# Substitutions in a minibinder against lymphocyte antigen 75

A loop proline, met by two binder side chains, marked the site on lymphocyte antigen 75 from Amphibalanus amphitrite. The effects reported here, structures and outcomes alike, were computed rather than measured, and real binding may differ.

Target sequence, possibly a single domain: MLGPNTWIVLFLATRAALGCPNSQWLATGDDDCFLPLPPSMANVTADDALEICHDIEATSSLPEILDDEDQQMVHELSGGSNIWLGLRRSSSTSAWVWPSGKAAIFTKWANEQPVQGDENCVYMNFAQGAWYNSYCNSGSDTNIALCYVKWKEEMDKQ

Starting 84-residue minibinder: MSAEEQVREIILEAARRKGAEDPEEVYESLSRSPLHRLAVAYAAAGKVRTPSELREKFARLAKKVKWKDPEDREAQREFIELLE

Backbone model:
Amino acid sequence: MLGPNTWIVLFLATRAALGCPNSQWLATGDDDCFLPLPPSMANVTADDALEICHDIEATSSLPEILDDEDQQMVHELSGGSNIWLGLRRSSSTSAWVWPSGKAAIFTKWANEQPVQGDENCVYMNFAQGAWYNSYCNSGSDTNIALCYVKWKEEMDKQ
Amino acid sequence: MSAEEQVREIILEAARRKGAEDPEEVYESLSRSPLHRLAVAYAAAGKVRTPSELREKFARLAKKVKWKDPEDREAQREFIELLE
Repeated sequence: MLGPNTWIVLFLATRAALGCPNSQWLATGDDDCFLPLPPSMANVTADDALEICHDIEATSSLPEILDDEDQQMVHELSGGSNIWLGLRRSSSTSAWVWPSGKAAIFTKWANEQPVQGDENCVYMNFAQGAWYNSYCNSGSDTNIALCYVKWKEEMDKQ
Repeated sequence: MSAEEQVREIILEAARRKGAEDPEEVYESLSRSPLHRLAVAYAAAGKVRTPSELREKFARLAKKVKWKDPEDREAQREFIELLE
């Protein structure tokens, strides 16, 4: 007969086994889960990439970078391509905000970036790992996409 | 059934409906495509279980995605034709 402690252990082990939404996602240490979209899709807009990510996993978004470890990891995962980030603003005068709602305290803007105007989405340049703003609805031959979710936090909300 | 096996069955069903002489050969050819990787991602998420559902996803994708390589453009055409 299973005791109460056995039930607690089995329950906790079951939750720990749910590291990412499924086996297609790359798990990275701190409950970060990434799903690379095919790099030959690099001519997709930031808006399209986000829509595809939501369509695959509704709680996912584009990558969030809160510190230098996140920056290094996303830069490595970009695999030699520029990569769309989840950083956005609602207008040319609004604050830059991550999908989680967190303000952009840690940043890696390239020199003279961000530029003024309606370029309200962000990509990371492969060569330097530096950030540039860009139009959310214009494609780029060089930008790829990763879907991102902090899966344990999402499961804890349920 | 794994997501890859699910996608394989979807493609085989579509190939049989189109009267393909060798449905397995159709699957093997398309399984090398980046679209196959996306199909597997959708299946793993429970979003695609039938040829009709996969066609809907790829029809939306075709309006948004441009492919750099001619081989990938050809694969997109093959998928769309197969699933229609």

The target's proline, Pro38, lay against Pro34 and Leu38 of binder helix 3. A target helix presented Ile52, Ile56 and the acidic Asp48, Glu51 and Asp55 to binder helices 3 and 4, while a binder loop covered target Ser40, Met41 and Ala42. All substitutions were made in the binder, each on the best design so far.

## 1. p.Trp67Phe

The p.Trp67Phe variant's predicted affinity for the target decreased. Phenylalanine rested on target Ser40 and Met41 as the loop tryptophan had, and binder Val65 gained contact with target Val44. With no partner lost, the smaller ring may simply have covered this surface less well.

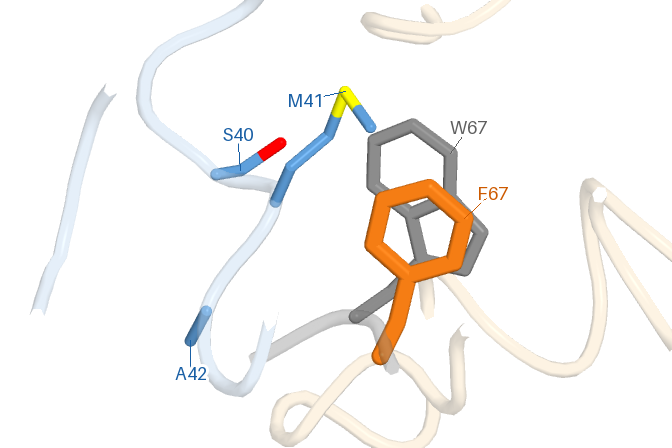
Binder p.Trp67Phe beside target Ser40, Met41 and Ala42, with the old side chain gray, the new one orange and target residues blue. Only one of the repeated predictions is pictured each time, with dashes for its possible hydrogen bonds; the description keeps to bonds found in a majority of the models.

## 2. p.Leu38Phe + p.Lys47Asn

Modelling p.Leu38Phe + p.Lys47Asn suggested much poorer binding. In helix 3, Phe38 kept leucine's contact with target Pro38 and added Leu37, Met41 and Ile56. Loop residue Lys47 had only grazed target Asp55 and Ile56, whereas Asn47 hydrogen-bonded to their backbone. Binder Lys68 lost its hydrogen bond to the target Asp141 backbone. The mostly richer contacts did not explain the decline, and this trial could not apportion it.

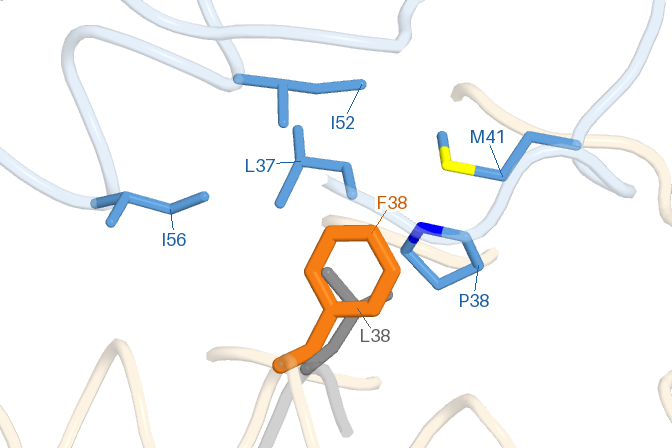
Binder p.Leu38Phe with target Leu37, Pro38, Met41, Ile52 and Ile56.

## 3. p.Tyr42Arg

With p.Tyr42Arg installed, the design was predicted to be a far inferior binder. Tyr42 in helix 3 had hydrogen-bonded to target Asp55 and lain against both Asp55 and Ile56. The variant could not be placed reliably on the target. Although arginine can pair with aspartate, it probably could not replace an aromatic ring against the isoleucine.

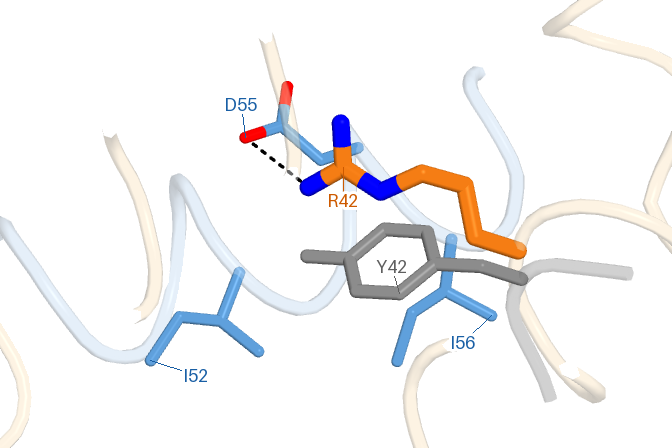
Binder p.Tyr42Arg with target Ile52, Asp55 and Ile56.

## 4. p.Pro34Glu + p.Ala44Gly

Carrying p.Pro34Glu + p.Ala44Gly, the binder formed a much weaker modelled interaction than the starting design. Glu34 still met target Pro38, but Gly44 gave up most of alanine's contact with target Asn22. Either a charge against the nonpolar proline or a flexible glycine in helix 3 could have been responsible.

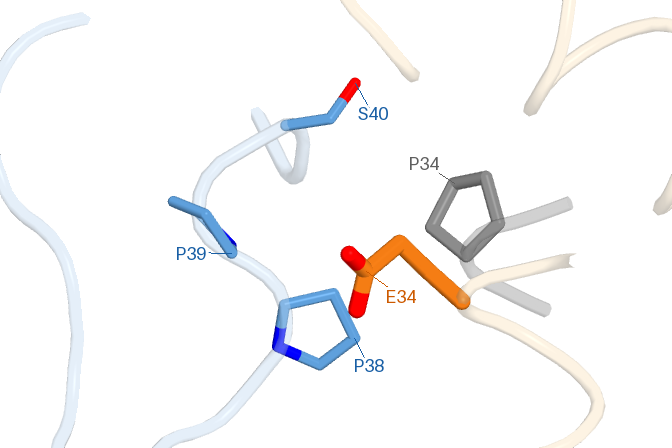
Binder p.Pro34Glu with target Pro38, Pro39 and Ser40.

## 5. p.Trp67Gln

Adding p.Trp67Gln was expected to make binding much weaker. Glutamine stayed against target Ser40 and hydrogen-bonded to it, but lost tryptophan's contact with Met41. The order of tryptophan, then phenylalanine, then glutamine implied that a broad aromatic surface mattered more here than an extra polar bond.

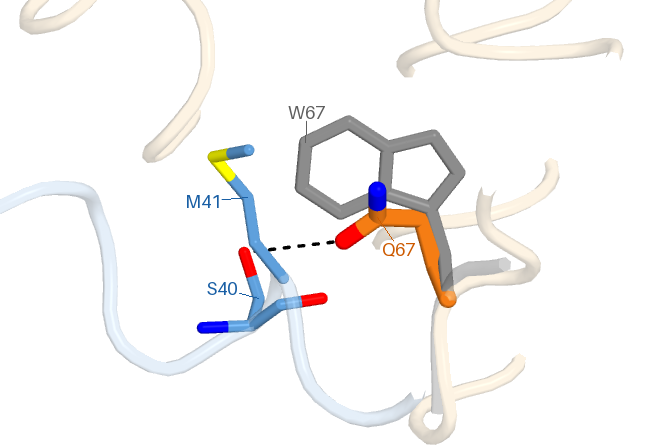
Binder p.Trp67Gln with target Ser40 and Met41.

## 6. p.Val65Tyr

The p.Val65Tyr variant's computed affinity decreased. The loop valine had touched target Met41, whereas tyrosine lay against Val44, Asp48 and Ile52. Binder Lys64 also stopped packing against target Asp48, suggesting that the bulky ring intruded on its neighbour.

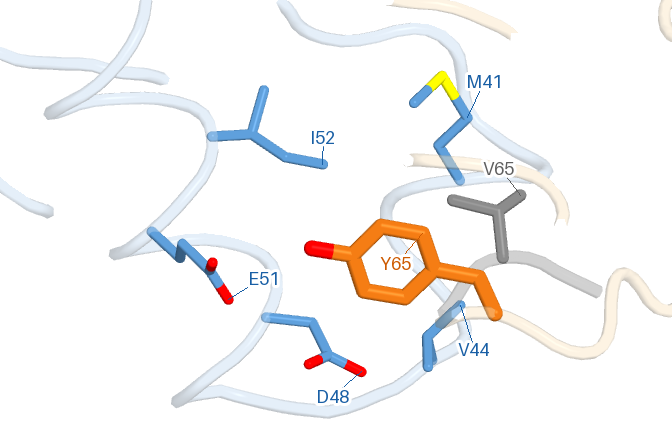
Binder p.Val65Tyr with target Met41, Val44, Asp48, Glu51 and Ile52.

## 7. p.Lys47Tyr

Modelling p.Lys47Tyr suggested much poorer binding. The loop lysine had only brushed target Asp55 and Ile56, yet the variant had no dependable bound arrangement. So slight a contact did not explain the loss, although both trials that replaced Lys47 removed a positive charge near an acidic target helix.

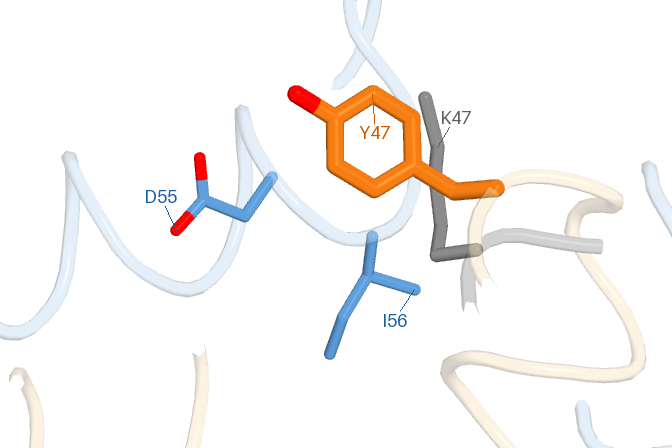
Binder p.Lys47Tyr with target Asp55 and Ile56.

## 8. p.Pro34Arg + p.Leu38Asp

With p.Pro34Arg + p.Leu38Asp installed, the design was predicted to bind far less well. Both helix 3 residues that had rested on target Pro38 became charged, and the binder's placement became uncertain. Burying charges against a proline ring was a plausible cost, though the two substitutions were not tested separately.

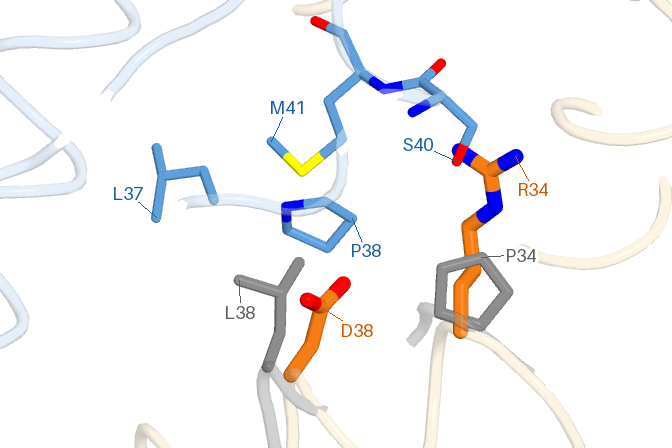
Binder p.Pro34Arg + p.Leu38Asp, laid onto the earlier design's pose, with target Leu37, Pro38, Ser40 and Met41.

## 9. p.Asp72Gln

Carrying p.Asp72Gln, the binder formed a much weaker predicted interaction than the starting design, still the best design so far. Asp72 in helix 5 had hydrogen-bonded to target Ser40, which glutamine merely touched. The bond from binder Lys68 to the target Asp141 backbone also disappeared, so the short carboxylate may have helped position the adjoining binder loop.

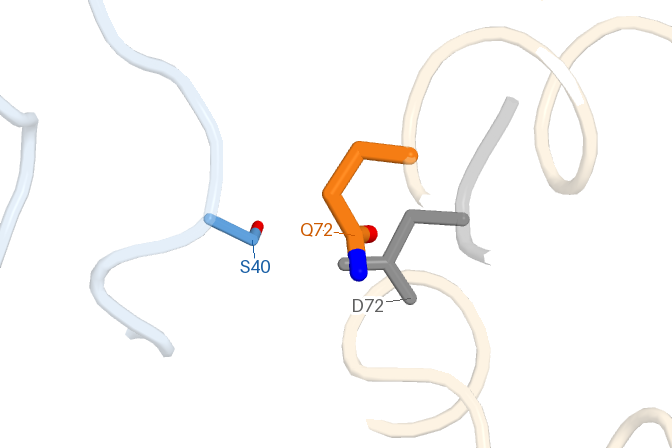
Binder p.Asp72Gln with target Ser40.

## 10. p.Ala41Tyr + p.Val65Ala

Adding p.Ala41Tyr + p.Val65Ala was expected to make binding tighter, and both substitutions were carried forward. Ala41 in helix 3 had scarcely reached target Gln24, Leu35 and Ile56. Tyrosine settled against all three and Pro36, and hydrogen-bonded to the Pro36 backbone. In the loop, Ala65 largely withdrew from target Met41.

Elsewhere, binder Arg37 met target Pro38 and binder Arg60 formed a salt bridge with target Glu51, while binder Ala44 lost its contact with target Asn22 and binder Lys68 its bond to target Asp141. Filling vacant space with tyrosine was the likelier source of the gain, but neither substitution was tried alone.

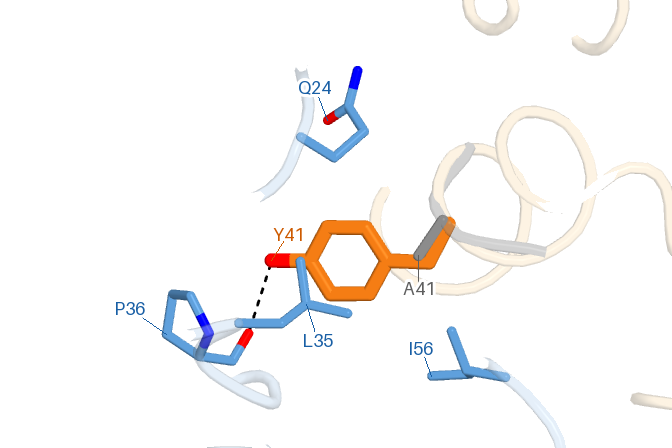
Binder p.Ala41Tyr with target Gln24, Leu35, Pro36 and Ile56.

## 11. p.Tyr41Gln + p.Tyr42Thr

The p.Tyr41Gln + p.Tyr42Thr variant's predicted affinity decreased sharply. The adjacent tyrosines had both covered target Ile56, with hydrogen bonds to the Pro36 backbone and to Asp55, respectively. Without them, no reliable complex emerged. The smaller polar side chains presumably could not supply the same reach or nonpolar surface.

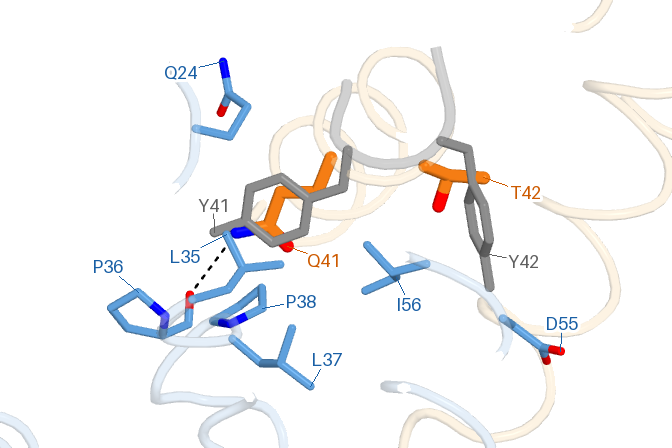
Binder p.Tyr41Gln + p.Tyr42Thr with target residues including Gln24, Leu35, Pro36, Asp55 and Ile56.

## 12. p.Ala20Val + p.Ala59Glu

Modelling p.Ala20Val + p.Ala59Glu suggested better binding, and the pair was retained. Neither position 20, in a loop, nor position 59, in helix 4, touched the target consistently before or after. Binder Arg37 and Lys68 lost their packing against target Pro38 and Ala42, respectively. The contacts did not explain the improvement; an effect on the binder's fold or charge was possible.

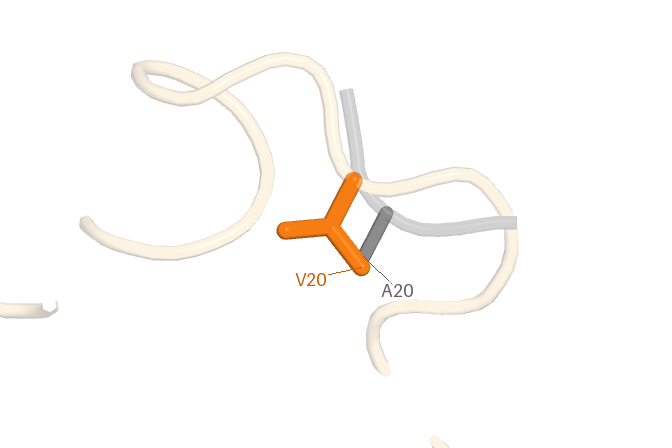
Binder p.Ala20Val, with no target residue near enough to be drawn.

## 13. p.Arg60Gly + p.Lys64Leu

With p.Arg60Gly + p.Lys64Leu installed, the design was predicted to be an inferior binder. In the best design so far, these helix 4 residues formed salt bridges, Arg60 now with target Asp55 and Lys64 with Glu51. Glycine made no lasting contact, and leucine stayed against Asp48 and Glu51 without a charge to offer. Lost charge pairing was a likely cause, though glycine may also have loosened the helix.

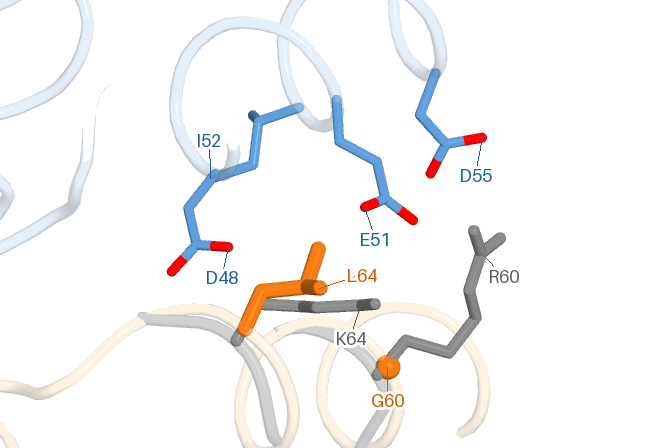
Binder p.Arg60Gly + p.Lys64Leu with target Asp48, Glu51, Ile52 and Asp55.

## 14. p.Arg37Tyr

Carrying p.Arg37Tyr, the binder formed a weaker computed interaction than the best design so far. Arg37 in helix 3 had lightly touched target Pro38, and tyrosine found no consistent partner. This small change in contact explained little, but arginine's charge may have suited the acidic target.

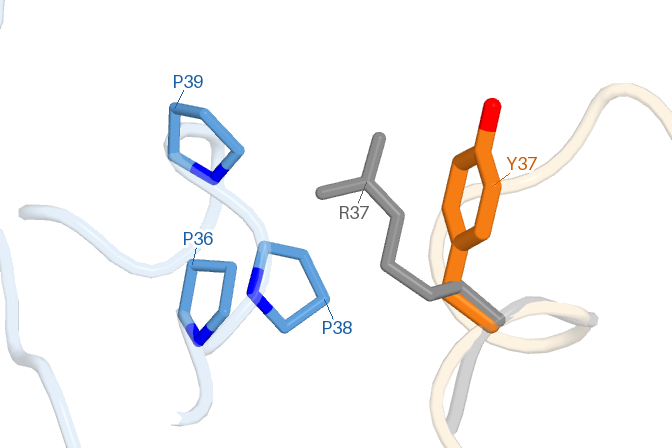
Binder p.Arg37Tyr with target Pro36, Pro38 and Pro39.

## 15. p.Tyr42Trp + p.Lys64Arg

Adding p.Tyr42Trp + p.Lys64Arg was expected to leave binding about the same, and the pair was not retained. Trp42 preserved the hydrogen bond to target Asp55 and the contact with Ile56. Arg64 still lay against target Asp48 and Glu51, with the salt bridge moving from Glu51 to Asp48. Conserving an aromatic hydrogen-bond donor and a positive charge appeared sufficient, although opposing effects could have cancelled.

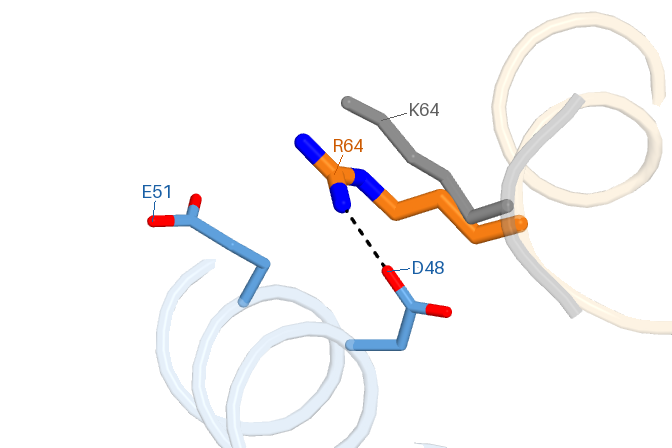
Binder p.Lys64Arg with target Asp48 and Glu51.

## 16. p.Leu38Phe

The p.Leu38Phe variant's predicted affinity increased, and the substitution was kept. Leucine had touched target Pro38 and Met41, and phenylalanine extended this to Leu37, Ile52 and Ile56, apparently bridging the nonpolar surfaces of the target's loop and helix. The ring had made similar contacts in trial 2, so that decline probably arose from p.Lys47Asn, although the surrounding design also differed.

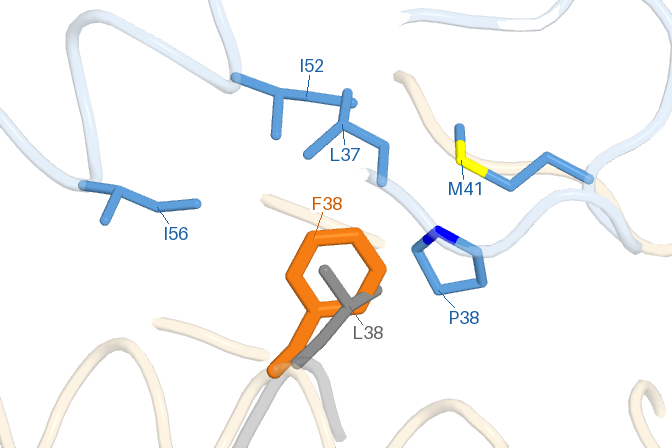
Binder p.Leu38Phe with target Leu37, Pro38, Met41, Ile52 and Ile56.

## The final design and what the predictions favored

The best design overall carried p.Ala20Val + p.Leu38Phe + p.Ala41Tyr + p.Ala59Glu + p.Val65Ala. It was predicted to bind far better than the starting design, and its interface was modelled with confidence.

Final sequence: MSAEEQVREIILEAARRKGVEDPEEVYESLSRSPLHRFAVYYAAAGKVRTPSELREKFERLAKKAKWKDPEDREAQREFIELLE

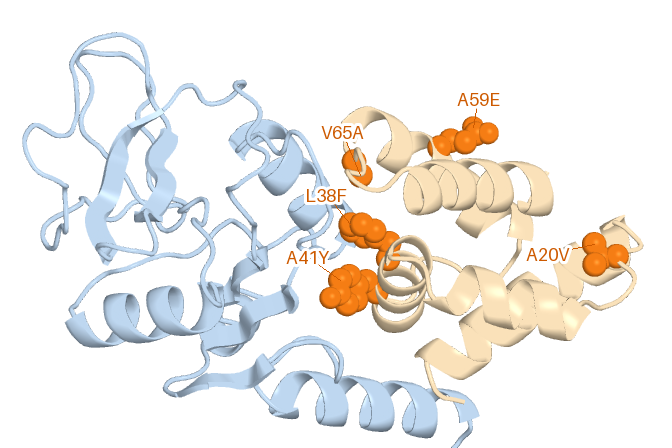
The final complex, with the target pale blue, the binder pale orange and side chains that differ from the start as orange spheres.

The predictions favored an aromatic face on binder helix 3: Phe38 between target Pro38 and the two isoleucines, Tyr41 reaching the strand at target Leu35 and Pro36, and an aromatic hydrogen-bond donor at position 42 facing target Asp55 and Ile56. They also favored positive charge on helix 4 opposite the acidic target helix, where binder Lys57 and Lys64 formed the final salt bridges, and the broad ring of Trp67 over target Ser40 and Met41. A small residue sufficed at position 65, and the pair Val20 and Glu59 helped without steady target contact.

The predictions disfavored a smaller side chain at binder position 67, arginine at 42, glutamine at 72, and tyrosine at 37, 47 or 65. On the evidence of paired substitutions only, they also disfavored charges facing target Pro38, small polar residues at binder positions 41 and 42, and the joint loss of Arg60 and Lys64.